The starting design was a nanobody (VHH) of 119 residues, set against an ABM domain-containing protein from Alphaproteobacteria so that all three of its CDR loops met the target. Every structure described here was modelled, and every effect on binding was predicted from those models rather than measured.

Target sequence: MKTRRLPPRGKKGSGLVVMKGERMITEIVEFKVKPGTADDFMKGVKASEELFKNAPGFIGLELHHQIEDPRVFVLLIQWETLAHHMEIFRNSPAFAAWRGNVGEYFAEPPRLQHSETKLRY

Starting nanobody sequence: QLQLQESGPGLVKPSETLSLTCTVSGGSVSNGSYLWGWIRQPPGKGLEWIGHIYNREYVFYEPSLENRVTISVDTSKNQFSLKLSSVTAADTAVYYCARETLWGFIDHRGQGTLVTVSS

Here is the predicted structure of the unmutated complex.
């Protein structure tokens, strides 16, 4: 079901539907990398550029290097909808390739969350 | 402490539906930071991923099984379930329920339950 490109409604439960008024979301991922691998991790993120640019619903990506702990990175990815990330991209060959480009550098499992912008000054 | 416990019949006849339930304690199946999934290990083989459900509604199943698999959540009982229809002897395996991180790592799983498909 999730591998279908169409709304997964057959599940009704809900399908993949991009509805008018649906809000952009930010995927927030914290990575802690193995000692000495920060440059290789950044190269892996760079090597993944086309995987994200070609992904349906991808808007933009920023990689932040934490000042307080230089082994920590925060990735911010903007998606048109939650379903573009969690149903389409996550179930695509691009996600497997993305994990292959960076996964060996993790010291621990990444922490992943989603947010909506509620205020902007 | 998070615990996952499988329950359901250990013997299923060919062509019938295998049905298992995972009871979650020490955590919530409604926690949006996780996916809730099923894996299995056929005799003499490695672990095979079956599928998972995210946010009670987004499902993804192993492509070779997707026409026979349903994963669902019962939030009132803090449980999630597996139904695998039209079983054959090839579906004999130890079945585990599991919690997955959003990145795709399994960070907890149950003890496993053997399901034998036999007439």
């Amino acid at each position: 079901m999730k591998t279908r490109r169409l709304p997964p409604r057959g599940k009704k439960g809900s399908g993949l539907v991009v509805m008018k008024g649906e809000r952009m979301i930010t995927e927030i991922v914290e990575f802690k990398v193995k000692p000495g691998t920060a440059d290789d991790f950044m190269k892996g993120v760079k090597a993944s550029e086309e995987l994200f640019k070609n992904a349906p619903g991808f808007i933009g990506l920023e990689l932040h290097h934490q000042i307080e702990d230089p082994r920590v990175f925060v990735l911010l990815i903007q998606w048109e909808t939650l379903a573009h990330h969690m149903e389409i991209f996550r179930n695509s060959p691009a996600f497997a390739a993305w994990r292959g480009n960076v996964g060996e550098y993790f010291a621990e499992p990444p922490r992943l969350q989603h947010s909506e912008t509620k205020l902007r000054y | 402490q998070l615990q996952l416990q499988e329950s359901g019949p250990g013997l299923v006849k060919p062509s019938e539906t295998l049905s298992l339930t995972c009871t979650v304690s020490g955590g919530s199946v409604s926690n949006g930071s996780y996916l809730w999934g099923w894996i299995r290990q056929p005799p003499g083989k490695g672990l095979e991923w079956i599928g998972h459900i995210y946010n009670r509604e987004y499902v993804f199943y192993e492509p070779s099984l997707e026409n026979r698999v349903t994963i669902s959540v019962d939030t009132s009982k803090n449980q999630f379930s597996l139904k695998l229809s039209s079983v054959t002897a090839a579906d004999t395996a130890v079945y585990y329920c599991a919690r997955e991180t959003l990145w795709g790592f399994i960070d907890h799983r149950g003890q496993g339950t053997l399901v034998t498909v036999s007439s």

Residues are numbered sequentially along each chain, not by an antibody scheme. In CDR1, L35 rested on the target's helical residues M86 and R90. In CDR2, Y54, Y58 and F60 lay against target M86, A83 and N91, respectively. In CDR3, T101 and L102 made backbone hydrogen bonds to target R90, and L102 also touched target L112. Their neighbour W103 sat among target V29, F31, W98, R99, V102, F106 and P110, with a backbone hydrogen bond to R99.

The first variant carried W103D, and predicted binding moved sharply downward. Aspartate put a short, charged side chain where the indole ring had lain among mostly nonpolar target residues. Burying a charge there would probably be costly, although the variant could not be placed on the target reliably enough to show new contacts.

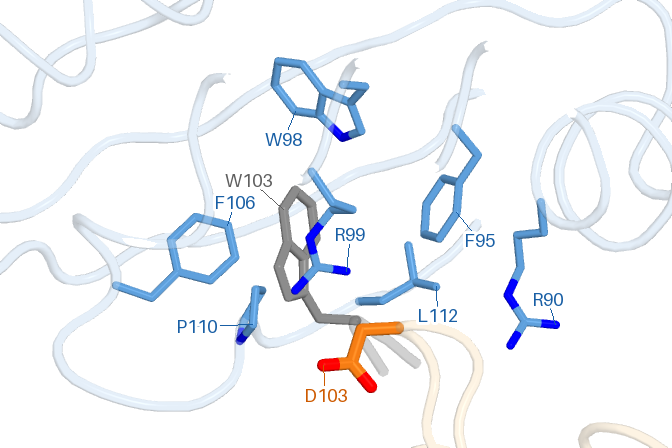
W103D is shown with the old side chain in gray, the new one in orange, and target residues including W98, R99, F106 and P110 in blue. In every panel, a dashed line is a polar contact in that particular model; the text goes by what most predictions agree on, which may be fewer bonds.

If tested, W103L was expected to come out far behind the running best, still the starting design. Leucine kept the position hydrophobic, yet it too gave no dependable pose. This suggested that nonpolar character alone could not replace the broad, flat ring of tryptophan.

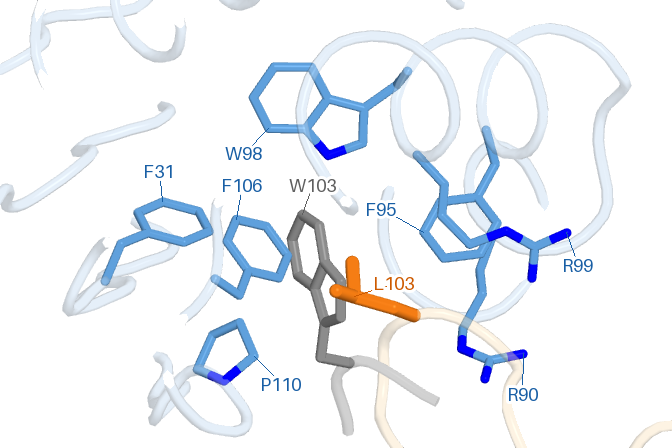
W103L is shown with target F31, W98, R99, F106 and P110.

Against the running best, E57N together with V59D was predicted to be about equivalent. Neither CDR2 position held a lasting contact with the target before or after, which may explain why moving a negative charge between them mattered little. The pose shifted, but the changes were not kept.

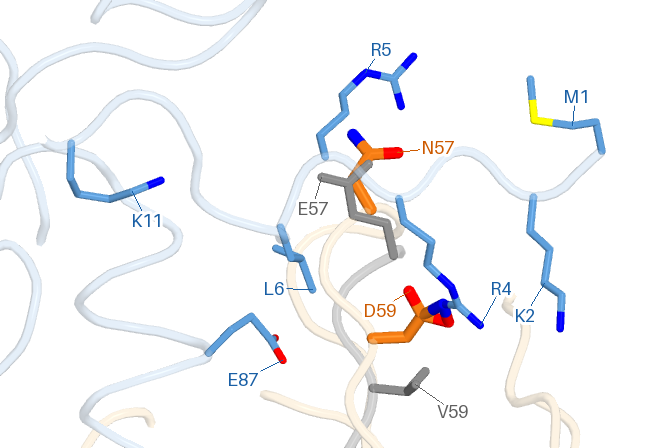
E57N and V59D are shown with target E87 and N-terminal residues including K2, R4 and R5.

The next change was F60T, and the predicted outcome for binding was an improvement. Threonine lay against target N91, as phenylalanine had, while the pose shifted and binder T101 lost its backbone hydrogen bond to target R90. The smaller side chain may have let CDR2 settle more comfortably against the helical surface. This variant became the running best.

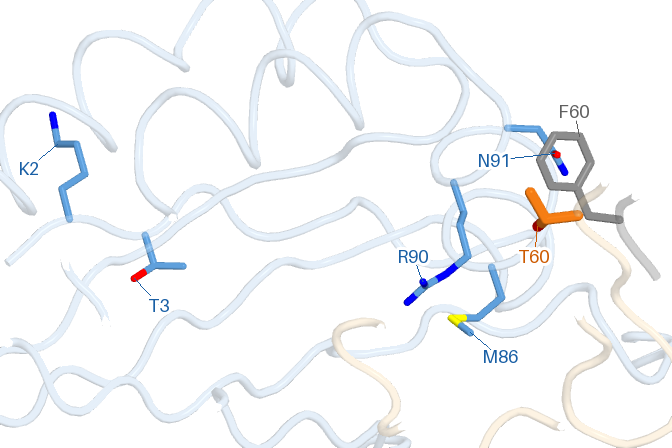
F60T is shown with target M86, R90 and N91.

With Y58N, predicted binding moved in neither direction. In the running best, the tyrosine spread over target L82, A83 and E87. Asparagine kept only the packing against E87 but formed hydrogen bonds to target E87 and N91, and binder T101 regained its backbone bond to target R90. The polar gains apparently balanced the lost packing, and tyrosine stayed.

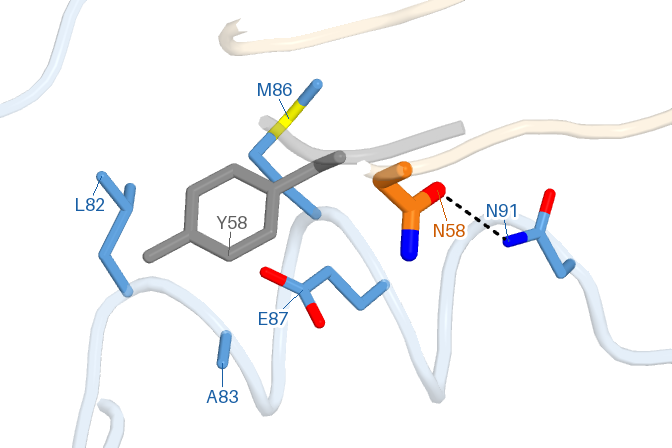
Y58N is shown with target L82, A83, E87 and N91.

A variant combining V59T and T60G was expected to finish ahead of the running best. Position 59 kept the backbone hydrogen bond it now made to target N91, glycine at 60 only grazed that residue, and binder H52 came to rest on target R90. Less bulk at 60 again seemed to suit the site, though neither change could be credited alone. Both were carried forward.

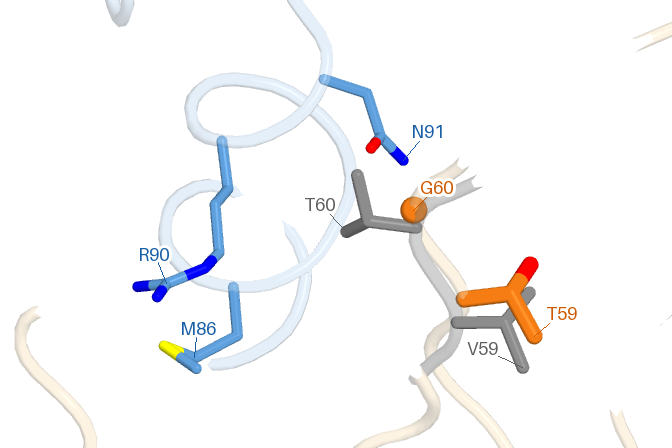
V59T and T60G are shown with target M86, R90 and N91.

Compared with this new running best, G60A plus F105L was predicted to bind worse. Alanine restored packing against target N91, while in CDR3 leucine reached only target P109, where phenylalanine had covered P110 as well. Binder H52 also left target R90, and binder Y58 left target L82. Added bulk at 60, the loss of an aromatic face against the prolines, or both could have been responsible, and the pair was dropped.

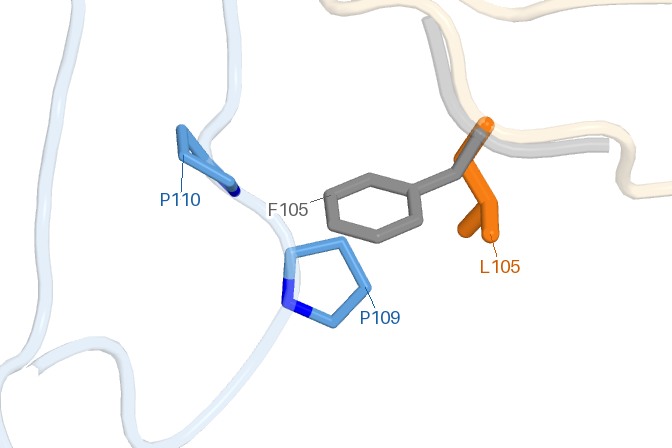
F105L is shown with target P109 and P110.

Y58N was then made in the binder carrying T59 and G60, and the computed outcome was a decline. Asparagine again gave up target L82 and A83, but this time it hydrogen-bonded only to E87. Binder H52 lost its packing on target R90, and the backbone bonds from T59 to target N91 and from W103 to target R99 disappeared. A change that had been neutral in one background thus seemed to go uncompensated in another, and Y58 was retained.

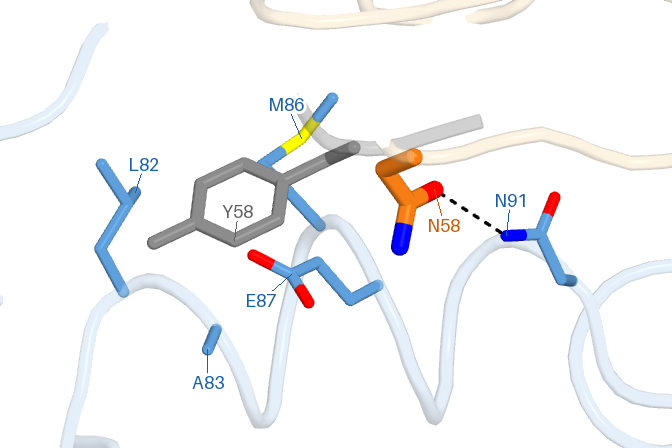
Y58N is shown beside target L82, A83, M86, E87 and N91.

For Y58K with W103M, the direction of predicted binding was steeply downward. Flexible chains replaced both the tyrosine on the target's helical surface and the tryptophan in its nonpolar pocket, and no trustworthy pose emerged. The earlier changes at 103 suggested that losing tryptophan could have been enough, leaving the effect of lysine unknown.

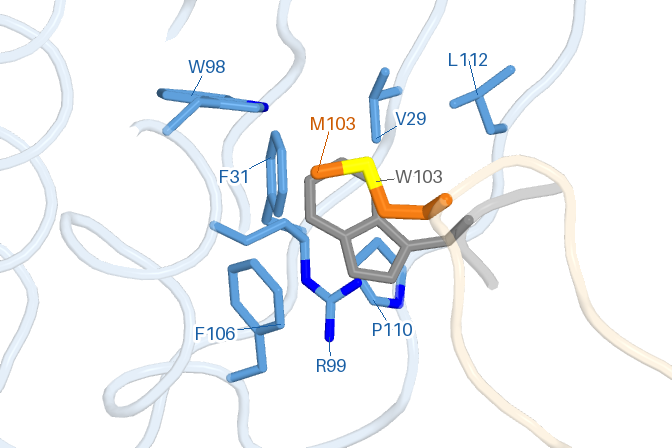
W103M is shown with target V29, F31, W98, F106 and P110.

Put to a test, Y54R with F105S was expected to fall far behind the running best. Y54 had lain on target M86, and F105 on target P109 and P110. Charged or polar replacements would plausibly suit those nonpolar surfaces poorly, but the variant had no reliable placement, and the two effects could not be separated.

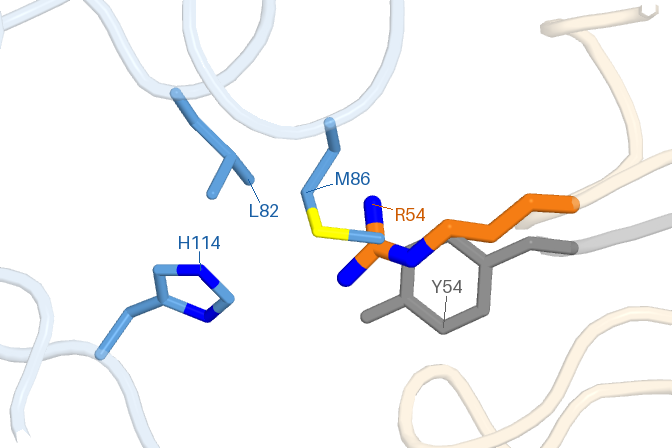
Y54R is shown with target L82, M86 and H114.

Relative to the running best, W103Y was computed to be far worse. Tyrosine kept most of the pocket contacts and the backbone bond to target R99, but it lost target V29 and touched F95 instead. Binder F105 came away from target P109 and P110, and binder H52 traded packing on target R90 for a hydrogen bond to N91. Target R90 gained a salt bridge with binder E100 and a backbone bond from T101. These polar additions apparently could not make up for a poorer fit of CDR3.

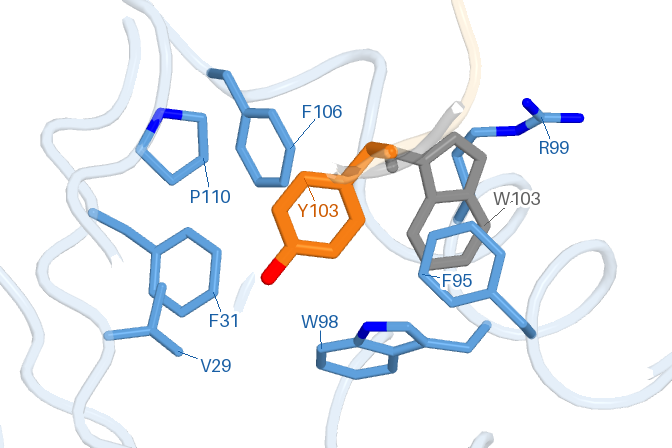
W103Y is shown with the old binder laid onto the new pose, among target V29, F31, F95, W98 and F106.

Another change to CDR2 was H52Y, and it left predicted binding essentially unchanged. Tyrosine lay on target R90 as histidine had and added a hydrogen bond to the backbone of target M86. Binder T59 gained a backbone bond to target E87, while W103 lost its own to target R99. Gains and losses seemed to cancel, and histidine remained.

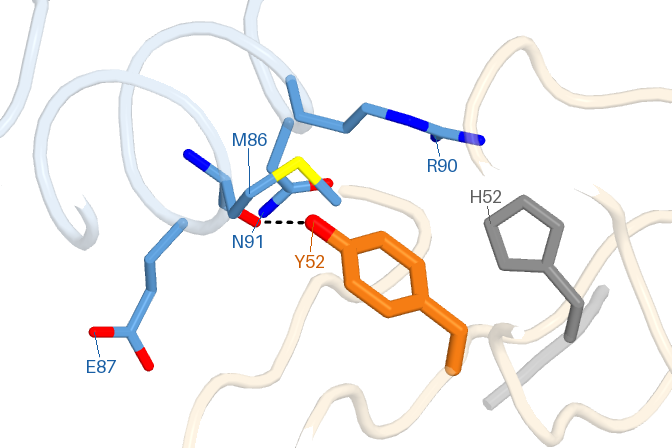
H52Y is shown with target M86, E87, R90 and N91.

T59Q sent predicted binding neither up nor down. Glutamine only brushed target N91, where threonine had made a backbone hydrogen bond. Binder H52 left target R90 and bonded to N91, binder E100 formed a salt bridge with R90, and W103 lost its backbone bond to target R99. The polar contacts appeared able to rearrange at little cost, and T59 was kept.

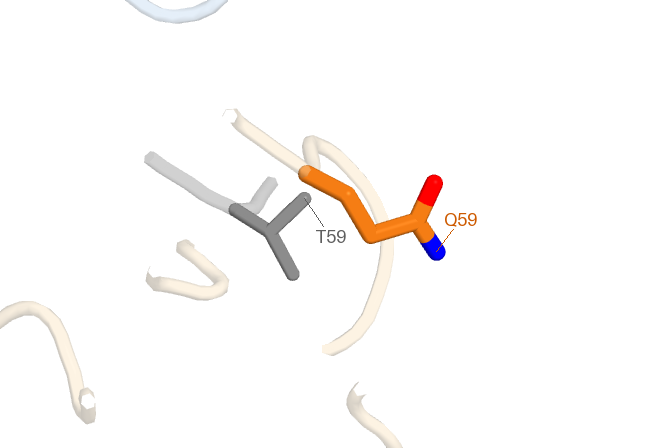
T59Q is shown with no target residue near enough to be drawn.

If tested, R56G was expected to come out ahead of the running best. Neither residue at this CDR2 position made a steady contact with the target, and the only difference elsewhere was that binder F105 lost touch with target P110. The contacts therefore did not explain the result, although glycine may have eased the shape of the loop. The variant became the running best.

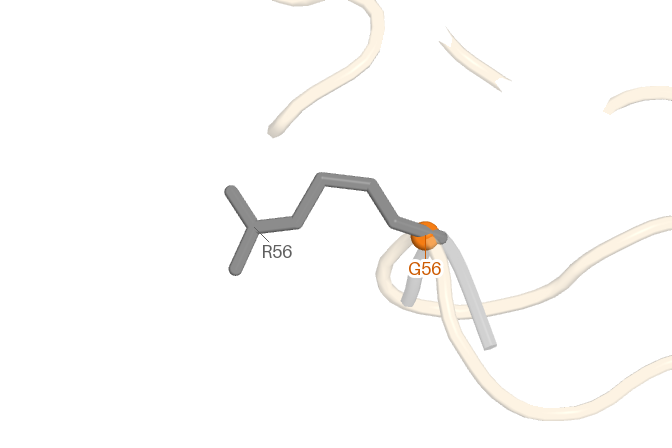
R56G is shown alone, with no target residue close by.

Set against that design, L35T was predicted to be worse. Leucine in CDR1 had rested on target M86 and R90, whereas the shorter, more polar threonine scarcely reached M86. Binder H52 gained a hydrogen bond to target N91, Y54 reached target L82, and E100 paired with target R90. These gains seemed not to replace the leucine's nonpolar packing, so L35 stayed.

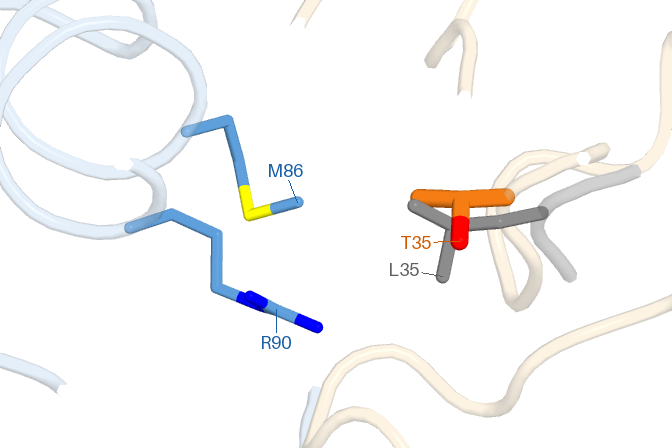
L35T is shown with target M86 and R90.

Two changes were made together, S33G and W103F, and the predicted outcome was a large decline. Position 33 in CDR1 had no lasting target contact in either form. Phenylalanine stayed in the pocket but lost target V29 and the backbone bond to R99, while binder Y54 gained target L82 and E100 formed a salt bridge with target R90. The smaller ring was the likelier cause, though the pairing left that unproven.

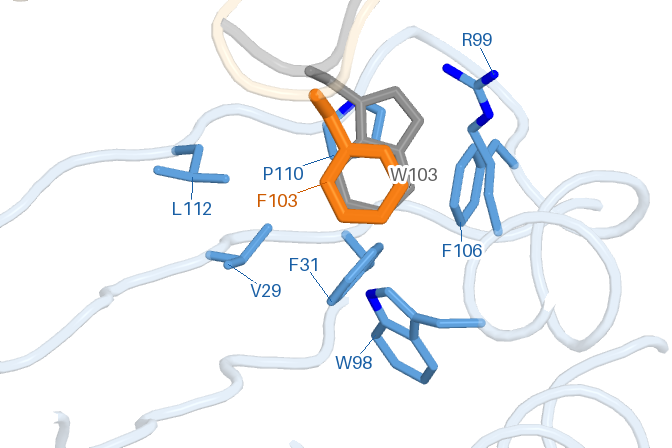
W103F is shown with target V29, F31, W98, R99 and F106.

When W103Y was made in the running best carrying G56, predicted binding went sharply downward. Here tyrosine touched every target residue that tryptophan had, kept the backbone bond to R99, and added packing on target L112 and a hydrogen bond to target W98. Binder F105 also gained target F106. The contacts did not account for the loss; perhaps a single ring could touch the pocket's walls without filling it as the indole did.

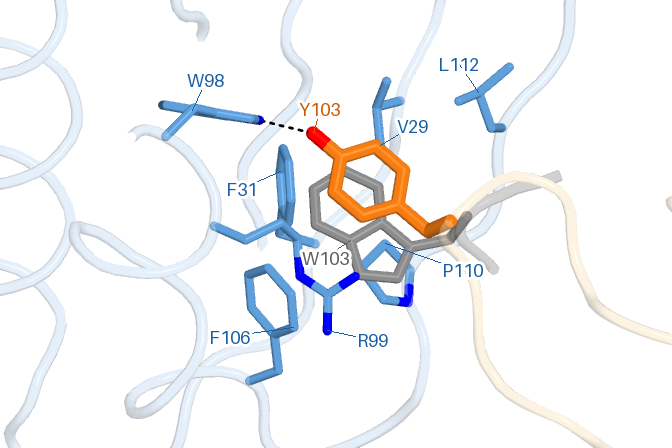
W103Y is shown with target V29, F31, W98, R99, F106 and L112.

In a test, W103I would be expected to trail far behind the running best. Isoleucine held only target F106 and P110, giving up V29, F31, W98 and R99. Binder H52 bonded to target N91, and binder E100 and T101 made polar contacts with target R90, but the short, branched side chain probably left much of the pocket empty.

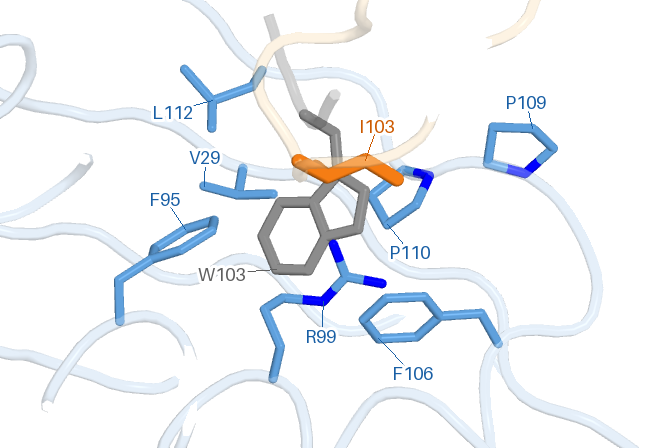
W103I is shown with target V29, R99, F106, P110 and L112.

Against the running best, W103V was predicted to be far worse. Valine preserved the backbone bond to target R99 but lay only against target P110 and L112, away from the pocket's aromatic residues. Holding the main chain in place was apparently insufficient without a large side chain, and tryptophan was retained.

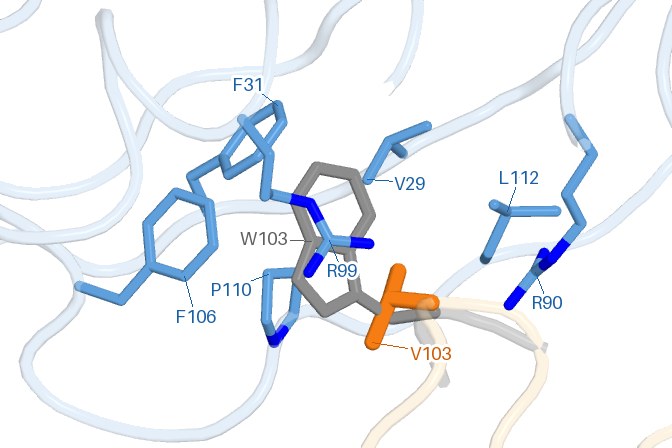
W103V is shown with target V29, F31, R99, P110 and L112.

The best design overall was the variant that introduced R56G. It differed from the start by R56G, V59T and F60G, the last reached by way of threonine. It was predicted to bind far better than the starting design, and its interface was modelled with moderate confidence.

Final nanobody sequence: QLQLQESGPGLVKPSETLSLTCTVSGGSVSNGSYLWGWIRQPPGKGLEWIGHIYNGEYTGYEPSLENRVTISVDTSKNQFSLKLSSVTAADTAVYYCARETLWGFIDHRGQGTLVTVSS

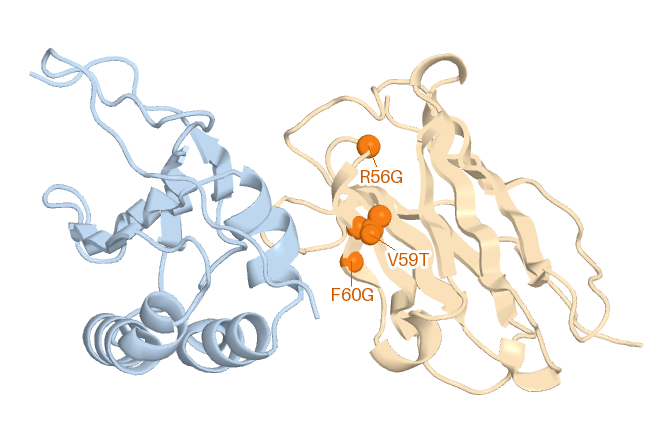
The whole final complex is shown with the target in pale blue, the binder in pale orange, and the side chains that differ from the start as orange spheres.

For this target, the predictions favored above all a tryptophan at binder position 103, seated among target V29, F31, W98, R99, F106 and P110. Every variant that replaced it fared far worse, whether the substitute was charged, aliphatic or another aromatic. Around that anchor they favored nonpolar packing on the helical surface, with leucine at 35 on target M86 and R90, and tyrosine at 58 across target L82, A83 and E87, where asparagine at best drew level. Binder Y54 on target M86 and binder F105 on target P109 also seemed worth keeping, though each was changed only alongside another residue. Backbone hydrogen bonds from binder T59 to target N91 and from binder L102 to target R90 completed the interface.

In CDR2, the predictions favored little bulk at 60, beside target N91, and glycine over arginine at 56, while the changes tried at 52 and 57 made little difference. The main thing to avoid was shrinking the side chains that packed at 35 and 103, since new hydrogen bonds and salt bridges never made up the predicted loss.